Substitutions in a nanobody directed at an RNA-binding S4 domain protein

The surface that this nanobody covers on its target, an RNA-binding S4 domain-containing protein from Acidobacteriota, consists of a stretch of loop with an accessible backbone, the helix that follows it, and part of a second loop nearby. All structures and outcomes described here are computed, and experiments might show different effects on binding.

Target sequence: MDKWLWAARFFKTRAMAAKACDLGRIKSHGTEAKPARDVKAGDMLQIKTEGGDYEVEVLGLSEMRGPAAVAHTLYRETDASKDAREKAAAERKAMQEFMPLPERRPSKRDRRRIIQFRGGR

Starting nanobody sequence: EVQLVESGGGVVQPGGSLRLSCAASGFTFSDFALYWYRQAAGIERELIASITVVGISYYADSVKGRFTISRDNSENTMYLQMNSLRAEDTGLYYCVKPGYHGSSPSESKEVWGQGTLVTVSS

The two are predicted to dock like this:
């Protein structure tokens, strides 16, 4: 399992892929997959990453970590998984755009504890 | 024992066509992604095509639109149809099984065939 996840470029290193398995972030057929769990073509995997959650069908066995274009052929993401990731990313971006209020005026130079503006940027 | 045997190479004129075959044995062919590489004289081996178990394919830019990879899982055979051949396509063509460390020890090793020679004389 872990070597396949690495070859498919879900994780930057095999150690990260193995840790994700140990933390229960990887499921095969709805069951938590250990790092040594065999992968087979046609398996449905659920993969939780820092970059998002994926549901994929395995399209081939390989431990060759090749170019991203080749690695992405090793699986097919479901439409539902793709839509959910895109929706989550759009919501995160909208939340970021909500925070800034640009009408702030230069306050006094006496830099009293303005908690909201504290910190060097 | 994992074996990959390429065939179908030969001498062809520019613009001609060849069909390469890779007969495979000793592993679960239907579970593996498979690859074609080529090596021209004085150049490193180049990945030119790959195919998944369901026929989804990758092509290098140098061959895209001219070469077609395919597989027949019932015959344990992979193919490369090469059309519109050019002098720069001359080289030794290899089929490749990637390694996979699963429950079958014979499948863990990356295996290369001996290659089949393609010569495009200009």
């Amino acid at each position: 399992m872990d070597k396949w996840l690495w070859a498919a470029r879900f994780f930057k290193t095999r150690a990260m892929a193995a840790k994700a398995c140990d933390l229960g972030r990887i499921k095969s057929h709805g069951t938590e997959a250990k790092p040594a769990r065999d992968v087979k073509a046609g398996d449905m995997l659920q993969i939780k990453t820092e970059g998002g959650d994926y549901e994929v069908e395995v399209l081939g066995l390989s431990e060759m970590r090749g170019p991203a274009a080749v690695a992405h052929t090793l699986y097919r993401e479901t439409d539902a998984s793709k839509d959910a990731r895109e929706k989550a990313a759009a919501e995160r971006k909208a939340m970021q755009e909500f925070m800034p209020l640009p009408e702030r005026r230069p306050s006094k130079r006496d830099r009293r504890r303005i908690i909201q503006f504290r910190g060097g940027r | 024992e994992v074996q990959l045997v390429e065939s179908g190479g030969g001498v062809v004129q520019p613009g001609g066509s060849l069909r390469l075959s890779c007969a495979a044995s000793g592993f679960t062919f239907s579970d593996f992604a498979l690859y074609w590489y080529r090596q021209a004289a004085g150049i490193e081996r180049e990945l030119i095509a790959s195919i998944t178990v369901v026929g989804i394919s990758y092509y290098a830019d140098s061959v895209k639109g001219r070469f077609t990879i395919s597989r027949d899982n019932s015959e344990n055979t992979m193919y490369l149809q090469m059309n519109s051949l050019r002098a720069e396509d001359t080289g030794l063509y290899y089929c490749v099984k990637p390694g996979y460390h699963g429950s079958s020890p014979s499948e863990s090793k990356e295996v290369w065939g001996q290659g089949t020679l393609v010569t495009v004389s200009s």

Residues are numbered sequentially along each chain, without an antibody numbering scheme. In the starting design, all three CDRs make backbone hydrogen bonds to the target loop spanning L59 to M64. CDR2 also rests against the target helix at A69, V70 and T73, while CDR3 reaches target D38, V39 and K3. Each round is compared with the working design, the best variant up to that point.

1. With A33→L/Y100→G in the binder, predicted binding to the target goes up. In CDR1, L33 keeps alanine's backbone hydrogen bond with target L61 and adds contact with target G60 and L74. In CDR3, G100 gives up tyrosine's hydrogen bond to the target V39 backbone and nearly all its packing, and binder H101 loses its hydrogen bonds to target K3 and E63. Leucine may fill a hydrophobic space between loop and helix, although the two effects are not separated. Both substitutions enter the working design.

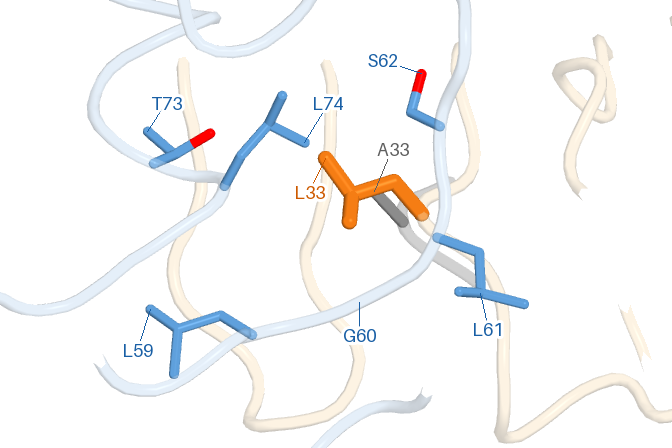
A33→L is shown near target G60, L61 and L74, with the old side chain gray, the new one orange and target residues blue. Only one of the repeated predictions is pictured each time, with dashes for its possible hydrogen bonds; the discussion ignores those that don't recur across predictions.

2. The binder carrying V53→I is predicted to underperform the working design. In CDR2, V53 lies against target L59 and G60 and pairs its backbone with that of L59. Isoleucine still touches L59 but loses the hydrogen bond and the G60 contact, suggesting that its extra carbon holds the backbones apart. Valine stays.

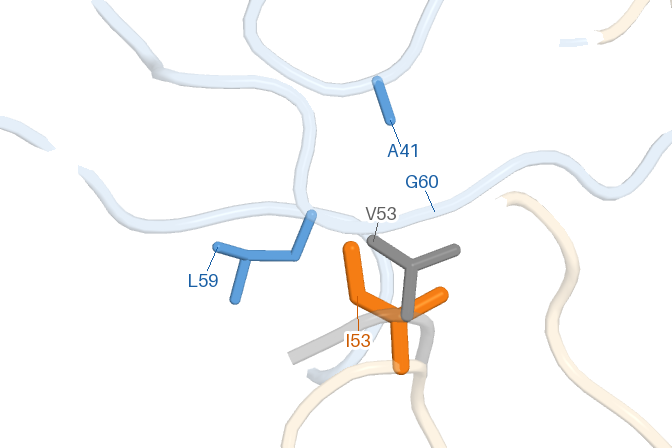
V53→I is shown beside target A41, L59 and G60.

3. Y35→G makes the nanobody bind far worse in the prediction. This CDR1 tyrosine hydrogen-bonds to target S62 and leans on target M64, whereas the glycine variant cannot be placed reliably on the target. Removing both the polar hydroxyl and a ring suited to methionine packing probably accounts for the loss. Y35 is retained.

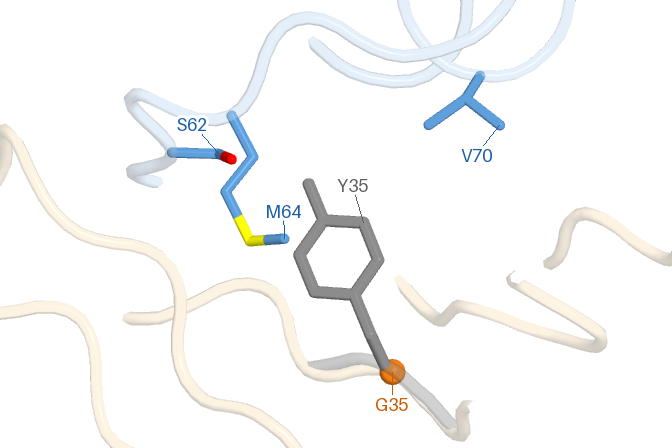
Y35→G is overlaid on the working design's pose, with target S62, M64 and V70.

4. L33→F signals a large loss of predicted affinity. Leucine fits against target G60 and L74 while its backbone bonds to target L61, but phenylalanine yields no dependable binding arrangement. Both are hydrophobic, so the larger, rigid ring may simply not fit. The substitution is dropped.

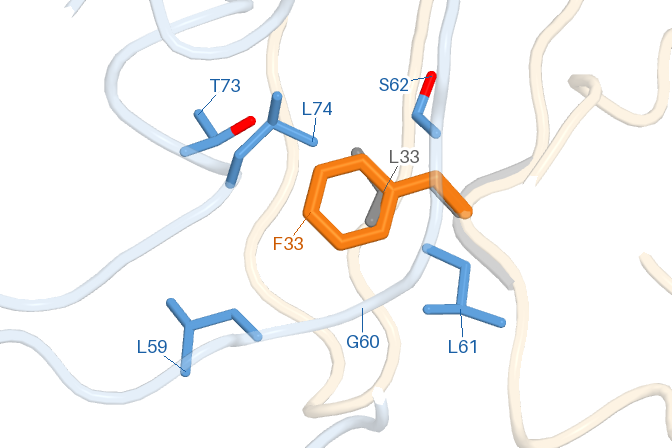
L33→F is overlaid on the working design's pose, near target G60, L61 and L74.

5. The computed effect of G100→Y/G102→H is to weaken the interaction. Both CDR3 glycines only graze the target. The restored Y100 bonds to the backbone of target V39 and contacts target V39, L61 and E63, while H102 meets target A36. Elsewhere, binder H101 shifts from target D38 to K3 and E63, and binder V53 and V96 lose touch with target G60 and M64, respectively. These mixed changes do not clearly explain the decline, and both glycines remain.

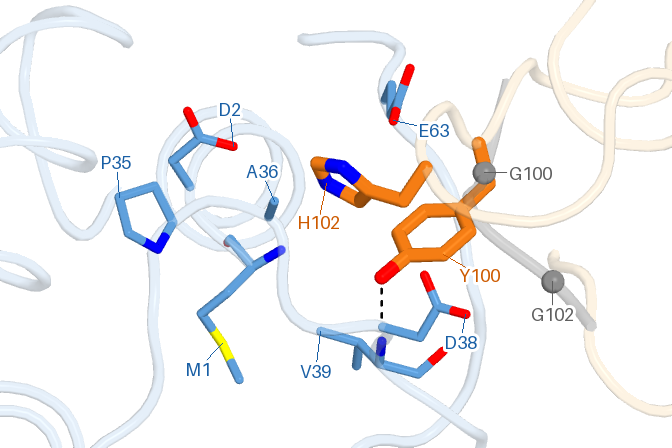
G100→Y/G102→H is shown with target residues including A36, D38, V39 and E63.

6. Predicted binding under L33→E is severely impaired. Leucine's contacts with target G60 and L74 give way to a complex too uncertain to interpret. A carboxylate would probably pay heavily for shedding water beside the nonpolar target L74. The working design keeps leucine.

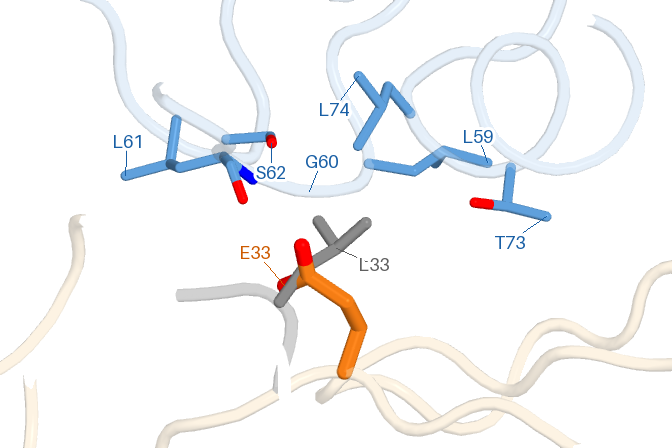
L33→E is shown among target L59, G60, L61 and L74.

7. When V53→E/H101→I is introduced, modelled binding falls sharply. Beforehand, V53 sits on target L59 and G60, and H101 in CDR3 touches target D38; afterwards, the binder has no well-defined position. Either a charge beside target L59 or a nonpolar group beside the target aspartate could be responsible. Neither substitution is kept.

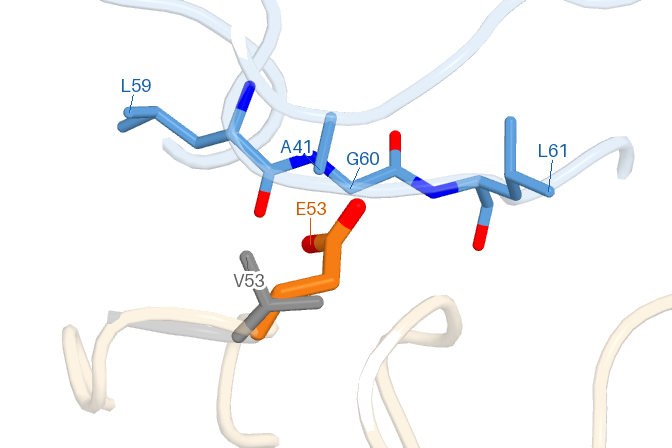
V53→E is overlaid on the working design's pose, with target A41, L59, G60 and L61.

8. The variant with F32→Y/G99→P outperforms the working design in predicted binding. In CDR1, Y32 contacts target L61 as phenylalanine does. In CDR3, P99 preserves glycine's backbone hydrogen bond with target E63 and adds packing against target E63 and M64, although binder V96 and E110 lose contact with M64. Proline may also stiffen the loop in a suitable shape, but this round alone cannot apportion the gain. Both substitutions are carried forward.

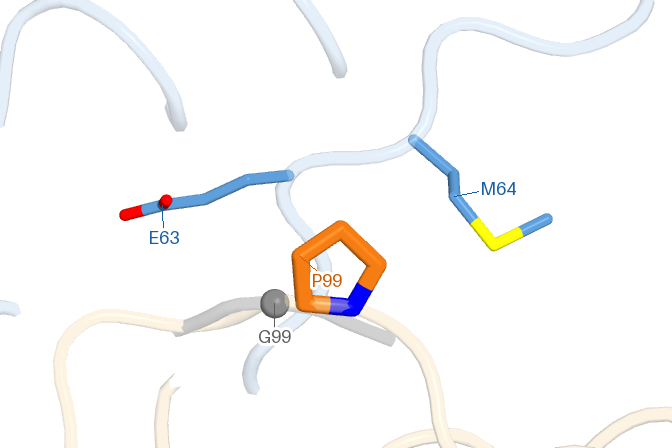
G99→P is shown beside target E63 and M64.

9. D31→T/S50→D is expected to make the nanobody bind much worse. D31 in CDR1 touches target L61 and pairs with its backbone, while S50 in CDR2 only brushes target V70. No trustworthy complex emerges for the variant. A new charge near the hydrophobic target V70 is one plausible cause, and a disturbed CDR1 backbone is another. The pair is set aside.

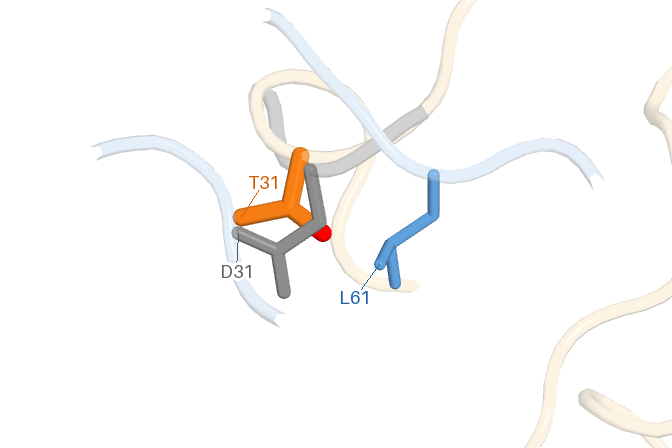
D31→T is overlaid on the working design's pose, next to target L61.

10. For V53→T/H101→Y, the prediction points to a large affinity loss. T53 keeps valine's packing and backbone pairing with target L59 and adds a hydrogen bond to that residue's backbone. Y101 loses the bond from the H101 backbone to target E63 and only skims target D38, L61 and E63. The cost could lie in burying a polar threonine or in accommodating tyrosine, but the contacts do not explain its size. The working design is unchanged.

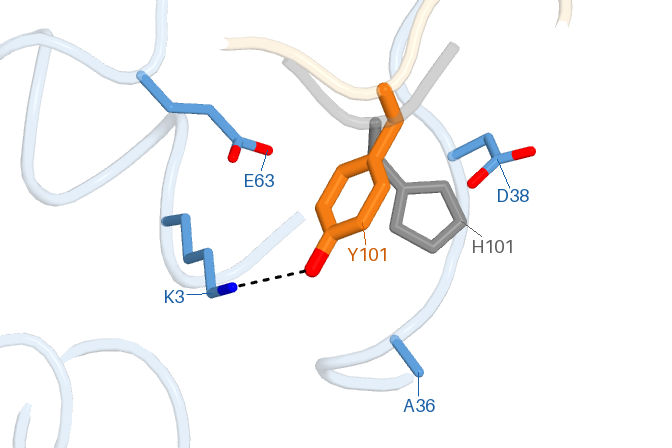
H101→Y is shown with target K3, A36, D38 and E63.

11. The main point about L33→S is that it greatly weakens the modelled interaction. Leucine here contacts target G60, S62 and L74, whereas the serine variant has no reliable placement. A short, polar side chain presumably leaves that space poorly filled. L33 again remains.

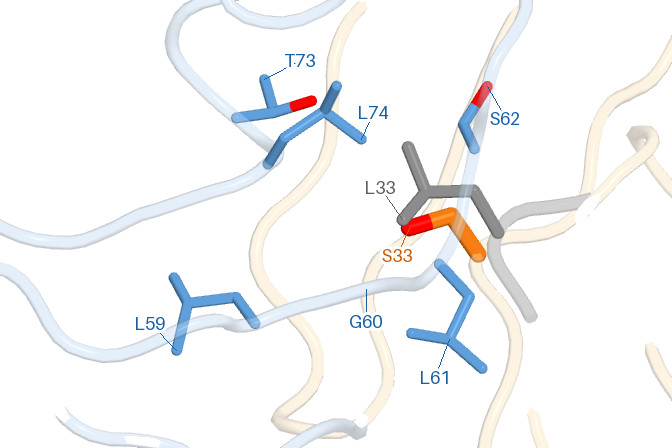
L33→S is shown near target G60, S62 and L74.

12. Binding under V54→E/E110→Y is predicted to be strongly impaired. V54 in CDR2 rests on target L59, and E110 in CDR3 lies just within reach of target M64. The variant's contacts cannot be assigned with confidence. Glutamate may suit the target leucine poorly, or tyrosine may crowd the methionine, and neither is adopted.

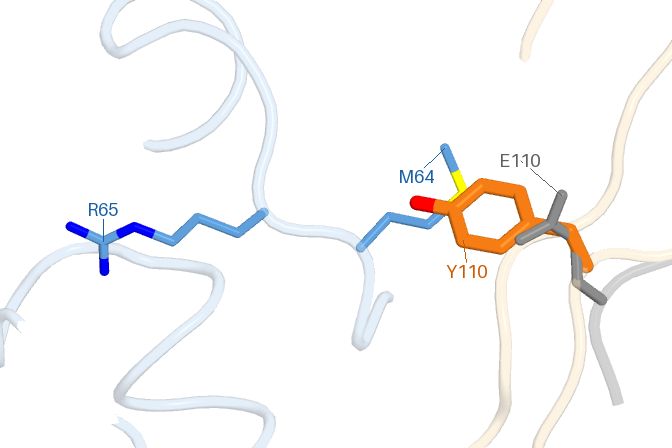
E110→Y is overlaid on the working design's pose, with target M64 and R65.

13. With T52→N in CDR2, computed binding goes up. Asparagine maintains threonine's contacts with target L59 and T73 and gains a hydrogen bond to the T73 backbone. Its amide reaches farther than threonine's hydroxyl, which probably lets it engage the helix without sacrificing packing. N52 joins the working design.

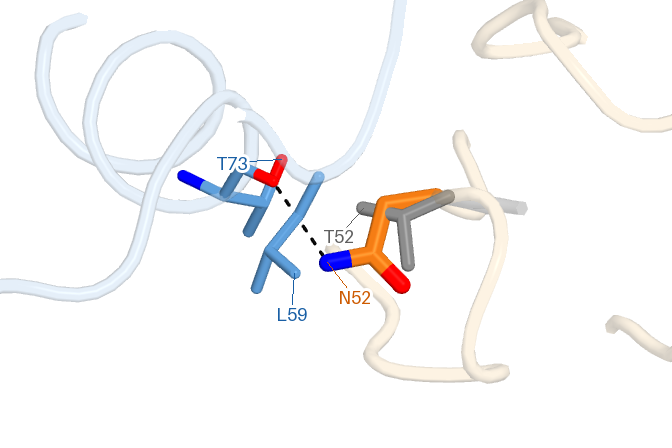
T52→N is shown with target L59 and T73.

14. The binder carrying N52→L/E110→V falls far short of the working design in predicted binding. Leucine cannot reproduce the side-chain hydrogen bond from N52 to target T73, and valine shortens a residue that now lies against target M64. Either loss could matter, but the resulting complex is too uncertain to tell. N52 and E110 stay.

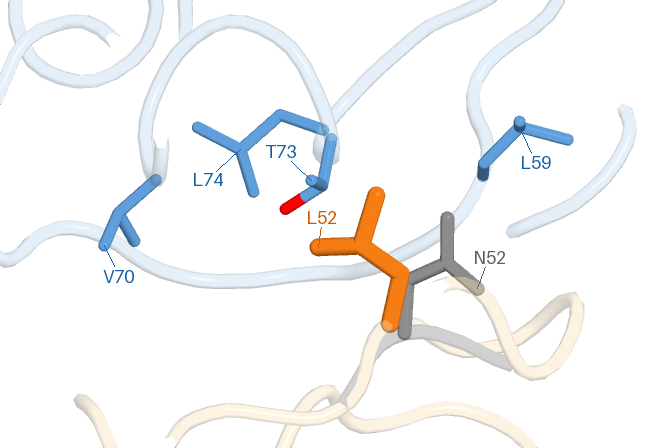
N52→L is overlaid on the working design's pose, among target L59, V70, T73 and L74.

15. Y32→F makes the nanobody bind about the same in the prediction. Either ring rests on target L61, so the hydroxyl appears dispensable, which points to P99 as the likelier source of the gain in round 8. The working design keeps Y32.

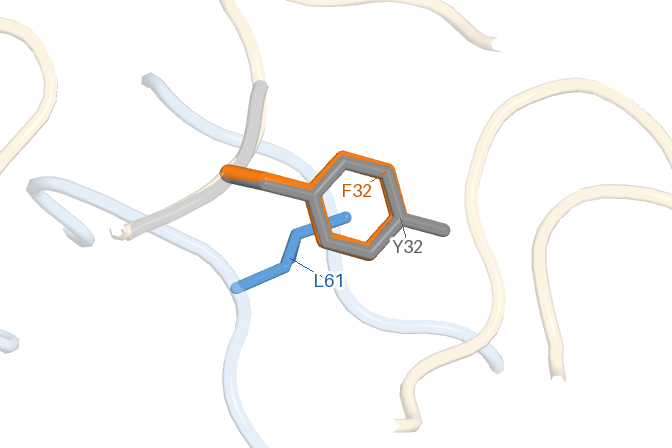
Y32→F is shown beside target L61.

The best design overall is that of round 13. It carries F32→Y/A33→L/T52→N/G99→P/Y100→G and is predicted to bind far better than the starting nanobody, with a confidently modelled interface.

Final nanobody sequence: EVQLVESGGGVVQPGGSLRLSCAASGFTFSDYLLYWYRQAAGIERELIASINVVGISYYADSVKGRFTISRDNSENTMYLQMNSLRAEDTGLYYCVKPPGHGSSPSESKEVWGQGTLVTVSS

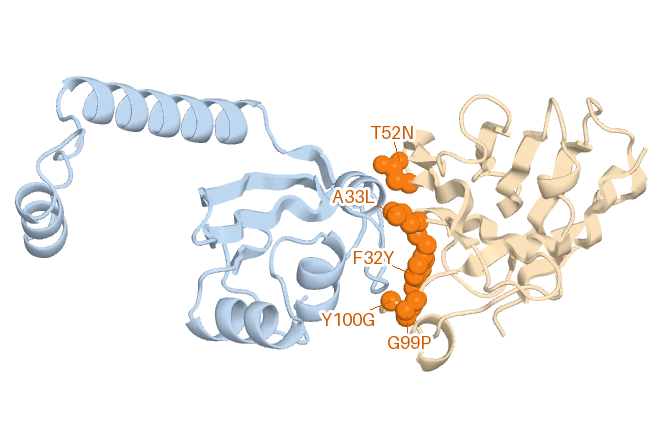
The whole final complex is shown with the target pale blue, the binder pale orange and the side chains that differ from the start as orange spheres.

Against this target, the predictions favor a binder that pairs its backbone with the target loop: binder position 53 with target L59, positions 31 and 33 with target L61, and position 99 with target E63. Around these bonds they favor closely fitting side chains, namely leucine at 33 against target G60 and L74, valine at 53 against target L59, and probably proline at 99 against target E63 and M64. Tyrosine at 35 and asparagine at 52 combine packing with hydrogen bonds to target S62 and T73, respectively. Position 32 accepts phenylalanine or tyrosine, and glycines at 100 and 102 are preferred to the bulkier pair tried.

The predictions disfavor phenylalanine, glutamate or serine at binder position 33, isoleucine at 53 and removal of the side chain at 35. They also caution against acidic residues at 50, 53 and 54, which face nonpolar target residues, and against replacing H101 or E110, although that evidence comes only from paired substitutions.